The target is endoribonuclease YbeY from an unclassified Planctomycetota bacterium, possibly a single domain of the protein.

Target sequence: MRIEVSFDVPADLNAEEARRAAEAALAHGGRSDGQLAIIFVSDETLAGLHGRFLGDPSRTDVMAFDLSDEEGAEFEVYISVDRAREVSASRSVSLQRELALYLVHGTLHLCGHDDHDEDARASMRRAETTIMDSLGYPRDDAPHEYASE

Starting sequence of the 81-residue minibinder: RSIFAAIAEAFLEWSETGKTQTEDFTVNGKDIDLKLTDDRVELRLTKDGEVKQSIDEPLSLDNLLEMWKEVQRAARRFLRQ

Predicted starting complex, target first:
């Protein structure tokens, strides 16, 4: 998988760290072909995408889009830096760790993970924990709750 | 600043206002020219003065997501060539 990283807003997670996190998630999820773009954006931009493209105006932390066609696999993952900053401050974890978690979460969705029911959610959280451990990020004492409520 | 975030924001602004949106980028001799009118999406991909691809399709709120994906995909592939 070829990985591109871009910043529409500044983030404390640099391109090399973001690429490493995406690679770890892809390896865990078993995807090796195609193109993946990671884009760090404002909460305003991400809420717009959520509202306009999914019909849900609520805030979200991360969104993954499948742009694939007959010529090949093409994916984008958008991450809210503003949301990561708020959550990292309230949970007393680093901004880098929170951004990496959103990146891993979004990438796992592209690998076929889903969190619509309790069993799928538990499986996804186990995958997140395994990947975050391999990246050397500290464990969180409480289960992470994404802002898609 | 991300080119692709800017393209996404142009589609969002068009969806909210109905006003014409224009985005023009140049990277390493490659030009990406996007125009969203009240009823069309127009994309032109030009390398060294030669048009390599163009898109000119109807645009509405009903096909907004599909057209955005098509533009993003075309532009990403063009920049990798």
């Amino acid at each position: 998988m070829r990985i591109e990283v871009s910043f529409d807003v500044p983030a404390d997670l640099n391109a090399e760290e973001a690429r490493r996190a995406a690679e770890a998630a892809l390896a865990h999820g078993g995807r090796s072909d195609g193109q993946l773009a990671i884009i760090f954006v404002s909460d305003e931009t991400l809420a717009g995408l959520h509202g306009r493209f999914l019909g849900d105006p609520s805030r979200t932390d991360v969104m993954a889009f499948d742009l694939s066609d007959e010529e090949g696999a093409e994916f984008e993952v958008y991450i809210s830096v503003d949301r990561a900053r708020e959550v990292s401050a309230s949970r007393s974890v680093s901004l880098q760790r929170e951004l990496a978690l959103y990146l891993v979460h979004g990438t796992l969705h592209l690998c076929g993970h889903d969190d619509h029911d309790e069993d799928a959610r538990a499986s996804m959280r186990r995958a997140e924990t395994t990947i975050m451990d391999s990246l050397g990020y500290p464990r969180d004492d409480a289960p992470h709750e994404y802002a898609s409520e | 600043r991300s080119i692709f975030a800017a393209i996404a924001e142009a589609f969002l602004e068009w969806s909210e206002t109905g006003k014409t949106q224009t985005e023009d980028f140049t990277v390493n001799g490659k030009d990406i020219d996007l125009k969203l009118t009240d009823d069309r999406v127009e994309l032109r991909l030009t390398k060294d003065g030669e048009v390599k691809q163009s898109i000119d399709e109807p645009l509405s709120l009903d096909n907004l997501l599909e057209m955005w994906k098509e533009v993003q995909r075309a532009a990403r592939r063009f920049l990798r060539q």

The site on the target spans a helix carrying T45, L49, R52 and F53, strands carrying E4, S6, F65, E74, E76 and Y78, and loops carrying D8, L67, D69 and E71. All structures and binding outcomes here are computed predictions, not measurements.

Each variant is compared with the working design, the best so far, which begins as the starting sequence. Mutations are always in the binder, and target residues are labelled as such.

## Variant 1

Would S2->K/L65->S/Q72->H be worth keeping? S2 hydrogen-bonds to target S6, L65 packs against target F53, and Q72 hydrogen-bonds to target E76 and Y78.

Result: No, predicted binding declines sharply. K2 finds no stable partner, S65 only grazes target F53, and H72 bonds to target E76 but not Y78. The lost hydrogen bonds and hydrophobic packing may all contribute.

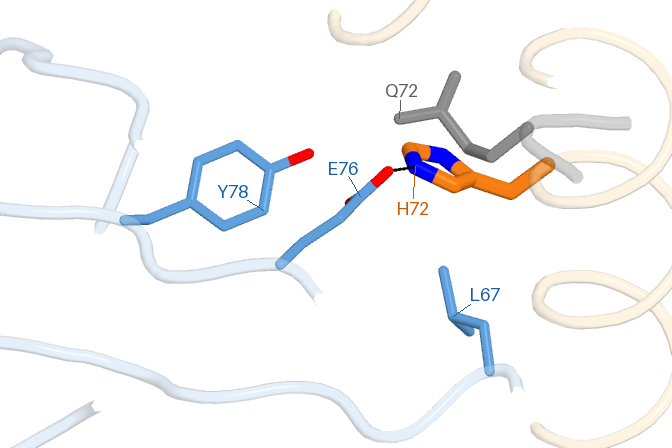
Q72->H beside target L67, E76 and Y78, with the old side chain gray, the new one orange and target residues blue. Throughout, dashed lines are the polar contacts of just the one model drawn; the text counts only contacts that most of the models share.

## Variant 2

Does L12->I/S15->A/E16->D strengthen predicted binding? In the binder's first helix, L12 packs against target G48, L49 and R52. S15 hydrogen-bonds to that arginine, while E16 hardly reaches it.

Result: Yes, predicted binding is stronger, and this becomes the working design. I12 packs against target G48 and L49. A15 rests on target R52 and hydrogen-bonds to it through the backbone, while D16 forms a salt bridge with it. Better engagement of the arginine may explain the gain, though no mutation is tested alone.

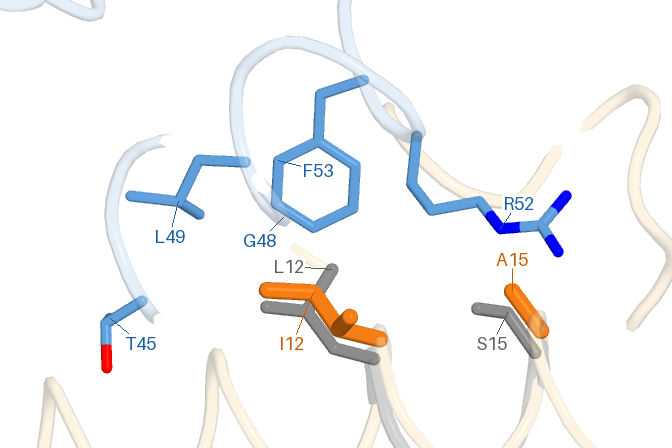
L12->I and S15->A beside target G48, L49 and R52.

## Variant 3

Would E9->L/L61->I be a step backward? E9 hydrogen-bonds to and packs against target T45, but lies near the like charge of target D8. L61, in a loop, grazes target R52.

Result: No, the prediction amounts to standing still, and the working design stays. L9 keeps the packing on target T45, and I61 makes no lasting contact. Relief from charge repulsion may offset the lost hydrogen bond.

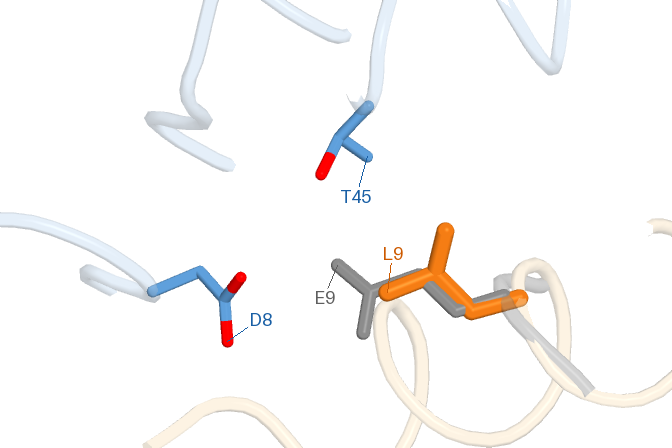
E9->L beside target D8 and T45.

## Variant 4

Is W68->I/R73->K/R76->H bad news for predicted binding? In the second helix, W68 packs against target F53, F65 and Y78. R73 bonds to the target L67 backbone and pairs with target D69, while R76 forms salt bridges with target E4 and E76.

Result: Yes, predicted binding suffers. I68 reaches only target F53. K73 keeps the salt bridge but loses the backbone bond, and H76 has a hydrogen bond to target E76 in place of its salt bridges. Reduced aromatic packing and charge pairing are both plausible causes.

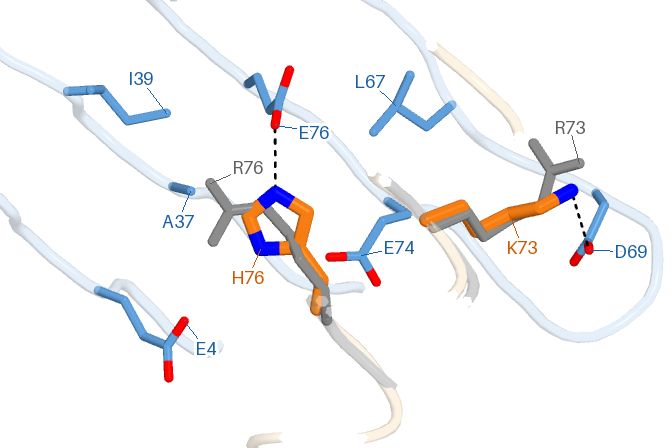
R76->H and R73->K beside target E4, L67, D69 and E76.

## Variant 5

Would D16->W/W68->M/Q72->Y be worth adopting? D16 pairs with target R52, W68 lies against the target's aromatic cluster, and Q72 bonds to target E76 and Y78.

Result: No, predicted binding declines steeply. The variant cannot be placed reliably on the target, so its contacts offer no explanation. Changing a charge pair, an aromatic ring and a polar link together may be too disruptive.

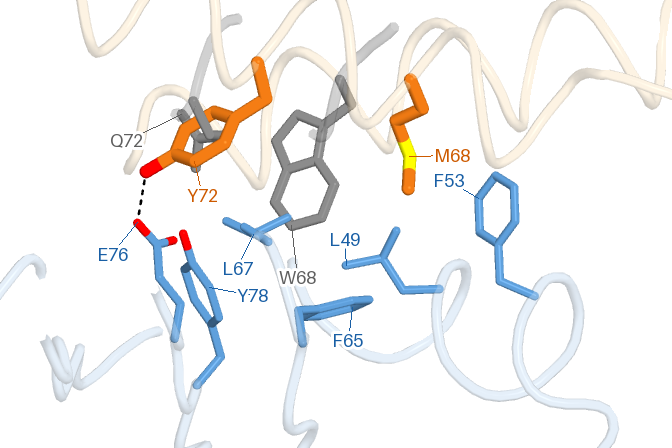
Q72->Y and W68->M beside target F53, F65, E76 and Y78.

## Variant 6

Is A8->Q/L65->I predicted to tighten binding? A8, in the first helix, lightly brushes target L49 and Y78, and L65 packs against target F53.

Result: No, modelled binding weakens greatly. Q8 packs against target L49 and F65, and I65 still meets target F53. However, binder A5 loses contact with target D8, and binder E9 loses its bond to target T45. A larger, polar side chain against hydrophobic residues may displace the first helix, although I65 could share the blame.

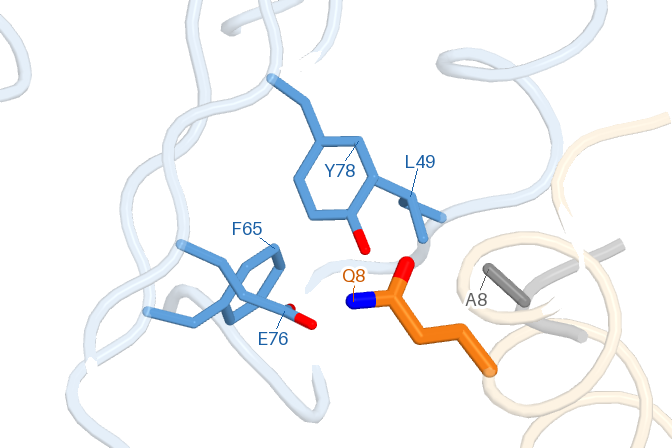
A8->Q beside target L49, F65 and Y78.

## Variant 7

Would A5->D/I12->M/R77->L set the binder back? A5 packs against target D8, and I12 against target G48 and L49. R77 forms salt bridges with target D69 and E71 and bonds to the target G72 backbone.

Result: Yes, predicted binding worsens greatly, and no dependable pose emerges. On chemical grounds alone, D5 could repel target D8, and L77 cannot pair with the acidic loop.

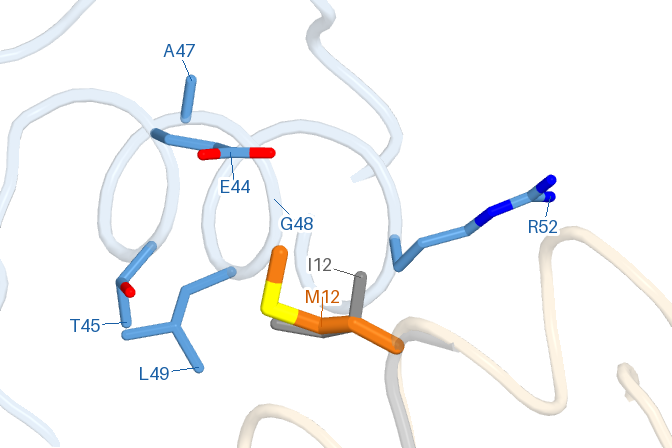
I12->M laid onto the earlier design's pose, beside target G48, L49 and R52.

## Variant 8

Does S2->G/E9->D/I12->L spell trouble for modelled binding? S2, in the opening loop, hydrogen-bonds to target S6 and D8 and packs against the latter. E9 bonds to target T45, and I12 sits on target G48 and L49.

Result: Yes, binding is expected to suffer. G2 only skims target D8, and the shorter D9 scarcely reaches target T45. L12 adds packing on target R52 and F53, but this apparently cannot offset the lost polar contacts.

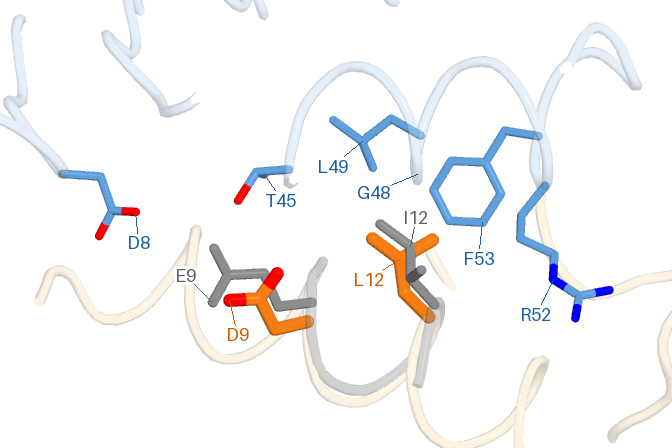
I12->L and E9->D beside target T45, L49, R52 and F53.

## Variant 9

If S2->G/I12->K were adopted, would it be worth keeping? S2 holds target S6 and D8, while I12 covers target G48 and L49.

Result: No, computed binding declines. G2 retains only a backbone bond to target D8, and K12 packs only against target G48. Lysine probably suits this greasy patch beside target R52 poorly, but glycine at position 2 is common to this decline and the previous one.

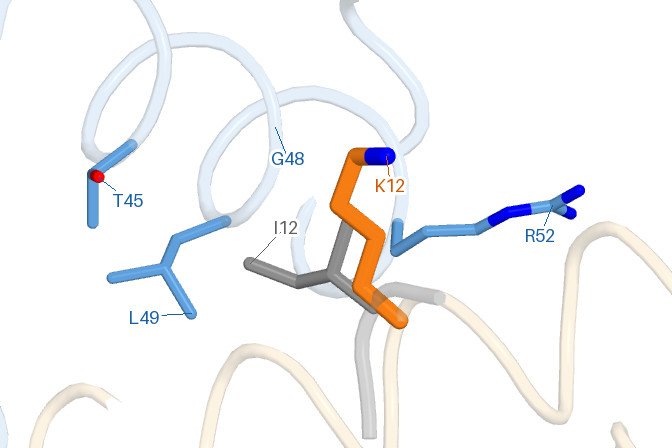
I12->K beside target G48, L49 and R52.

## Variant 10

Does F4->N/D16->I/R76->K make computed binding stronger? F4, in the first helix, grazes target E76 and Y78. D16 pairs with target R52, and R76 with target E4 and E76.

Result: No, predicted binding weakens. N4 gains a hydrogen bond to target E76 and packing on target I39. I16 merely rests on target R52, and K76 pairs with target E74 and E76 but not E4. Arginine's broad charged group may span the target strands better than lysine, though its effect is not isolated.

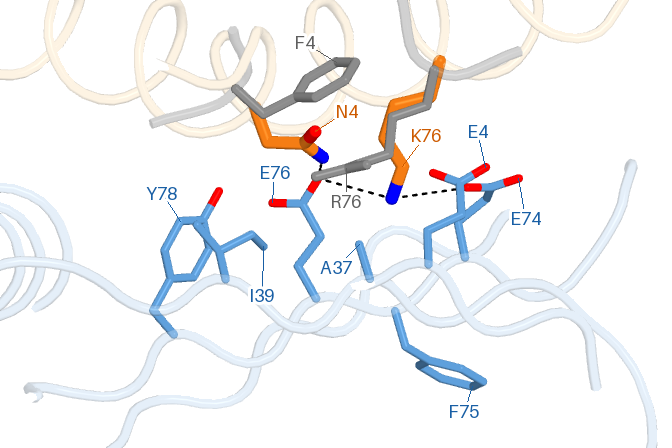
R76->K and F4->N beside target E4, I39, E74 and E76.

## Variant 11

Would L61->E/W68->F be a step backward? L61 has only marginal contact with target R52, while W68 packs against target F53, F65 and Y78.

Result: No, predicted binding holds about level, and the working design stays. E61 remains marginal. F68 loses target Y78 but keeps target F53 and F65, suggesting that a smaller aromatic ring can do much of tryptophan's job.

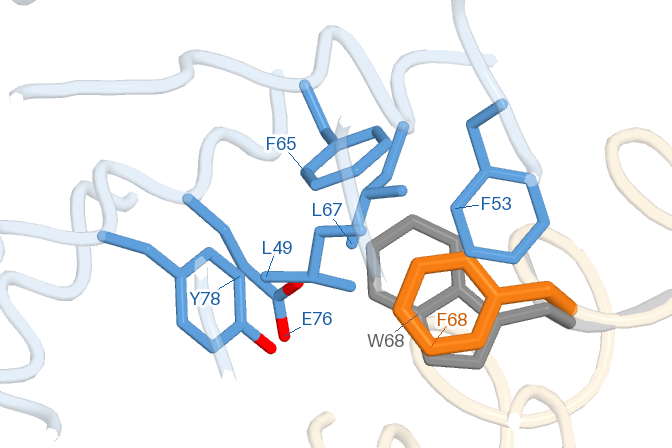
W68->F beside target F53, F65 and Y78.

## Variant 12

Is S2->D/A75->V bad news for predicted binding? S2 bonds to target S6 and D8, while A75, in the second helix, has no consistent target contact.

Result: No, it is good news: predicted binding rises, and this becomes the working design. D2 keeps serine's contacts, V75 stays clear of the target, and binder W68 gains packing on target L49. The contacts do not clearly explain the gain, though a subtle change in how the helices sit is possible.

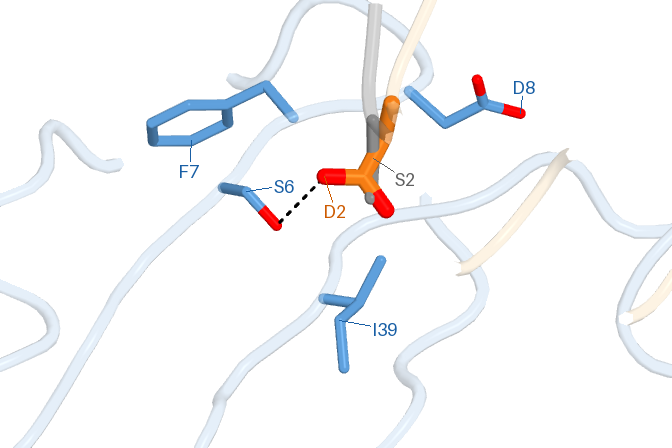
S2->D beside target S6 and D8.

## Variant 13

Would I12->L/Q72->N/R73->L be worth keeping? I12 now packs against target G48, L49 and R52, and Q72 bonds to target E76 and Y78. R73 engages target D69 and the target L67 backbone.

Result: Not especially; predicted binding barely changes, so the mutations are set aside. L12 and N72 reproduce the old contacts, while L73 trades its polar bonds for packing on target D69 and E74. The salt bridge at position 73 seems dispensable in this combination.

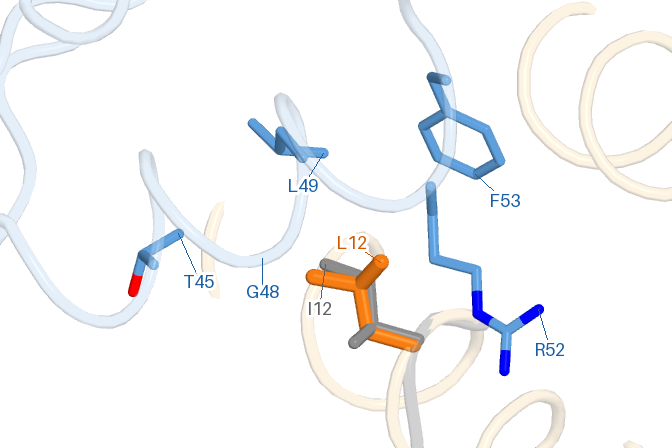
I12->L beside target G48, L49 and R52.

## Variant 14

Is F11->K/K69->I/Q72->N predicted to strengthen binding? F11, in the first helix, brushes target F53. K69 bonds to the target D66 backbone and packs against target L67, and Q72 links target E76 and Y78.

Result: No, modelled binding weakens sharply. K11 has no stable target contact, I69 keeps the packing but loses the bond, and binder R76 loses its salt bridge with target E4. N72 keeps its bonds and was tolerated in variant 13, so suspicion falls on K11 and I69. Losing F11 might also disturb the binder's own packing.

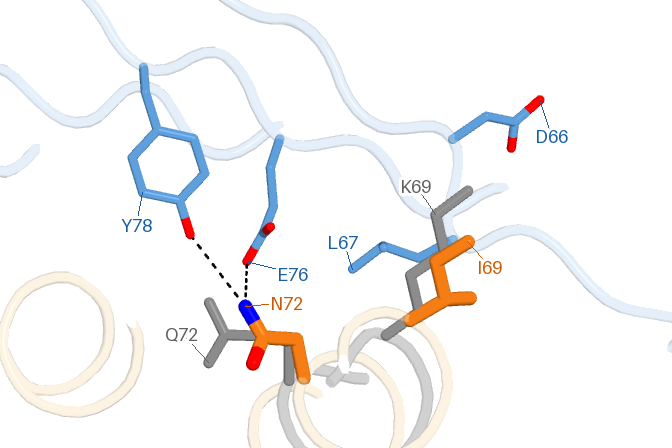
Q72->N and K69->I beside target D66, L67, E76 and Y78.

## Variant 15

Would D16->P/L61->M be a setback? D16 forms a salt bridge with target R52, which L61 only grazes.

Result: No, the prediction is essentially unchanged, and the working design stays. P16 packs against target R52, M61 remains peripheral, and binder F11 gains packing on target F53. Packing may compensate for the salt bridge, which therefore seems not to be essential.

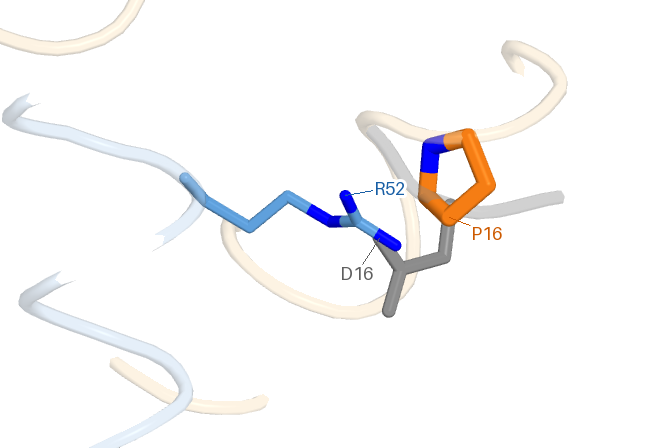
D16->P beside target R52.

## Variant 16

Is W68->L/R80->T bad news for modelled binding? W68 now packs against target L49, F53, F65 and Y78. R80, at the end of the second helix, pairs with target E4 and E74 and packs against target Q35.

Result: Yes, predicted binding suffers badly. L68 reaches only target F53, T80 hardly meets the target, and binder Q72 loses its bond to target E76. Reduced hydrophobic coverage and lost salt bridges probably both matter.

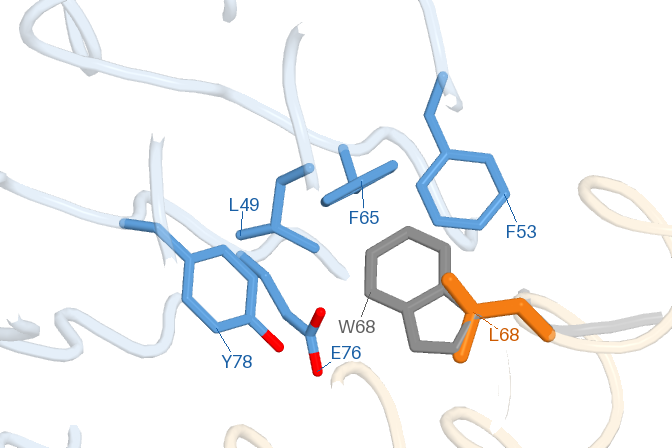
W68->L beside target L49, F53, F65 and Y78.

## The final design

The best design is variant 12, carrying S2->D/L12->I/S15->A/E16->D/A75->V. It is predicted to bind far better than the start, with a confidently modelled interface.

Final sequence: RDIFAAIAEAFIEWADTGKTQTEDFTVNGKDIDLKLTDDRVELRLTKDGEVKQSIDEPLSLDNLLEMWKEVQRAVRRFLRQ

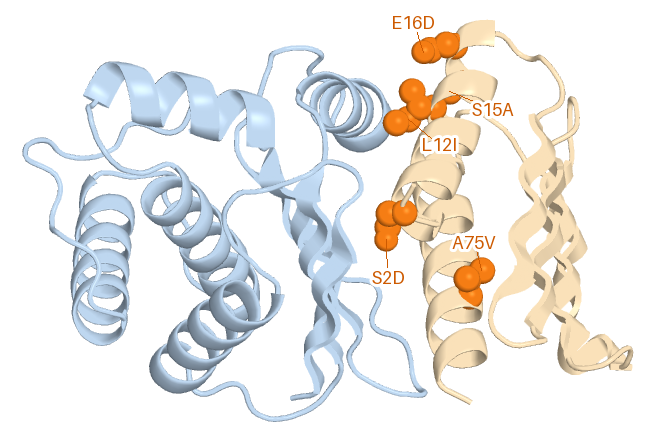
The final complex, with the target pale blue, the binder pale orange and side chains that differ from the start as orange spheres.

## What this target wants

Because mutations came in groups, these preferences are inferences. The predictions favor an aromatic residue at binder position 68, tryptophan or phenylalanine, against target F53 and F65, with leucines at 64 and 65 alongside. Every variant with a nonaromatic residue at 68, or without leucine at 65, fares worse.

Along the target's acidic strands and loop, the predictions favor arginines at binder positions 76, 77 and 80, an amide at 72 for target E76 and Y78, and lysine at 69 for the target D66 backbone. Position 73 appears more forgiving, as does the peripheral position 61.

Toward the target helix, they favor isoleucine or leucine at binder position 12, with A15 and D16 beside target R52, although proline at 16 is tolerated. Position 2 does best with a short polar side chain that bonds to target S6, as aspartate does in the final design alongside V75.

The changes to avoid, on these predictions, are glycine at binder position 2, acid at 5, added bulk at 8, lysine at 11 or 12, and rings at 72.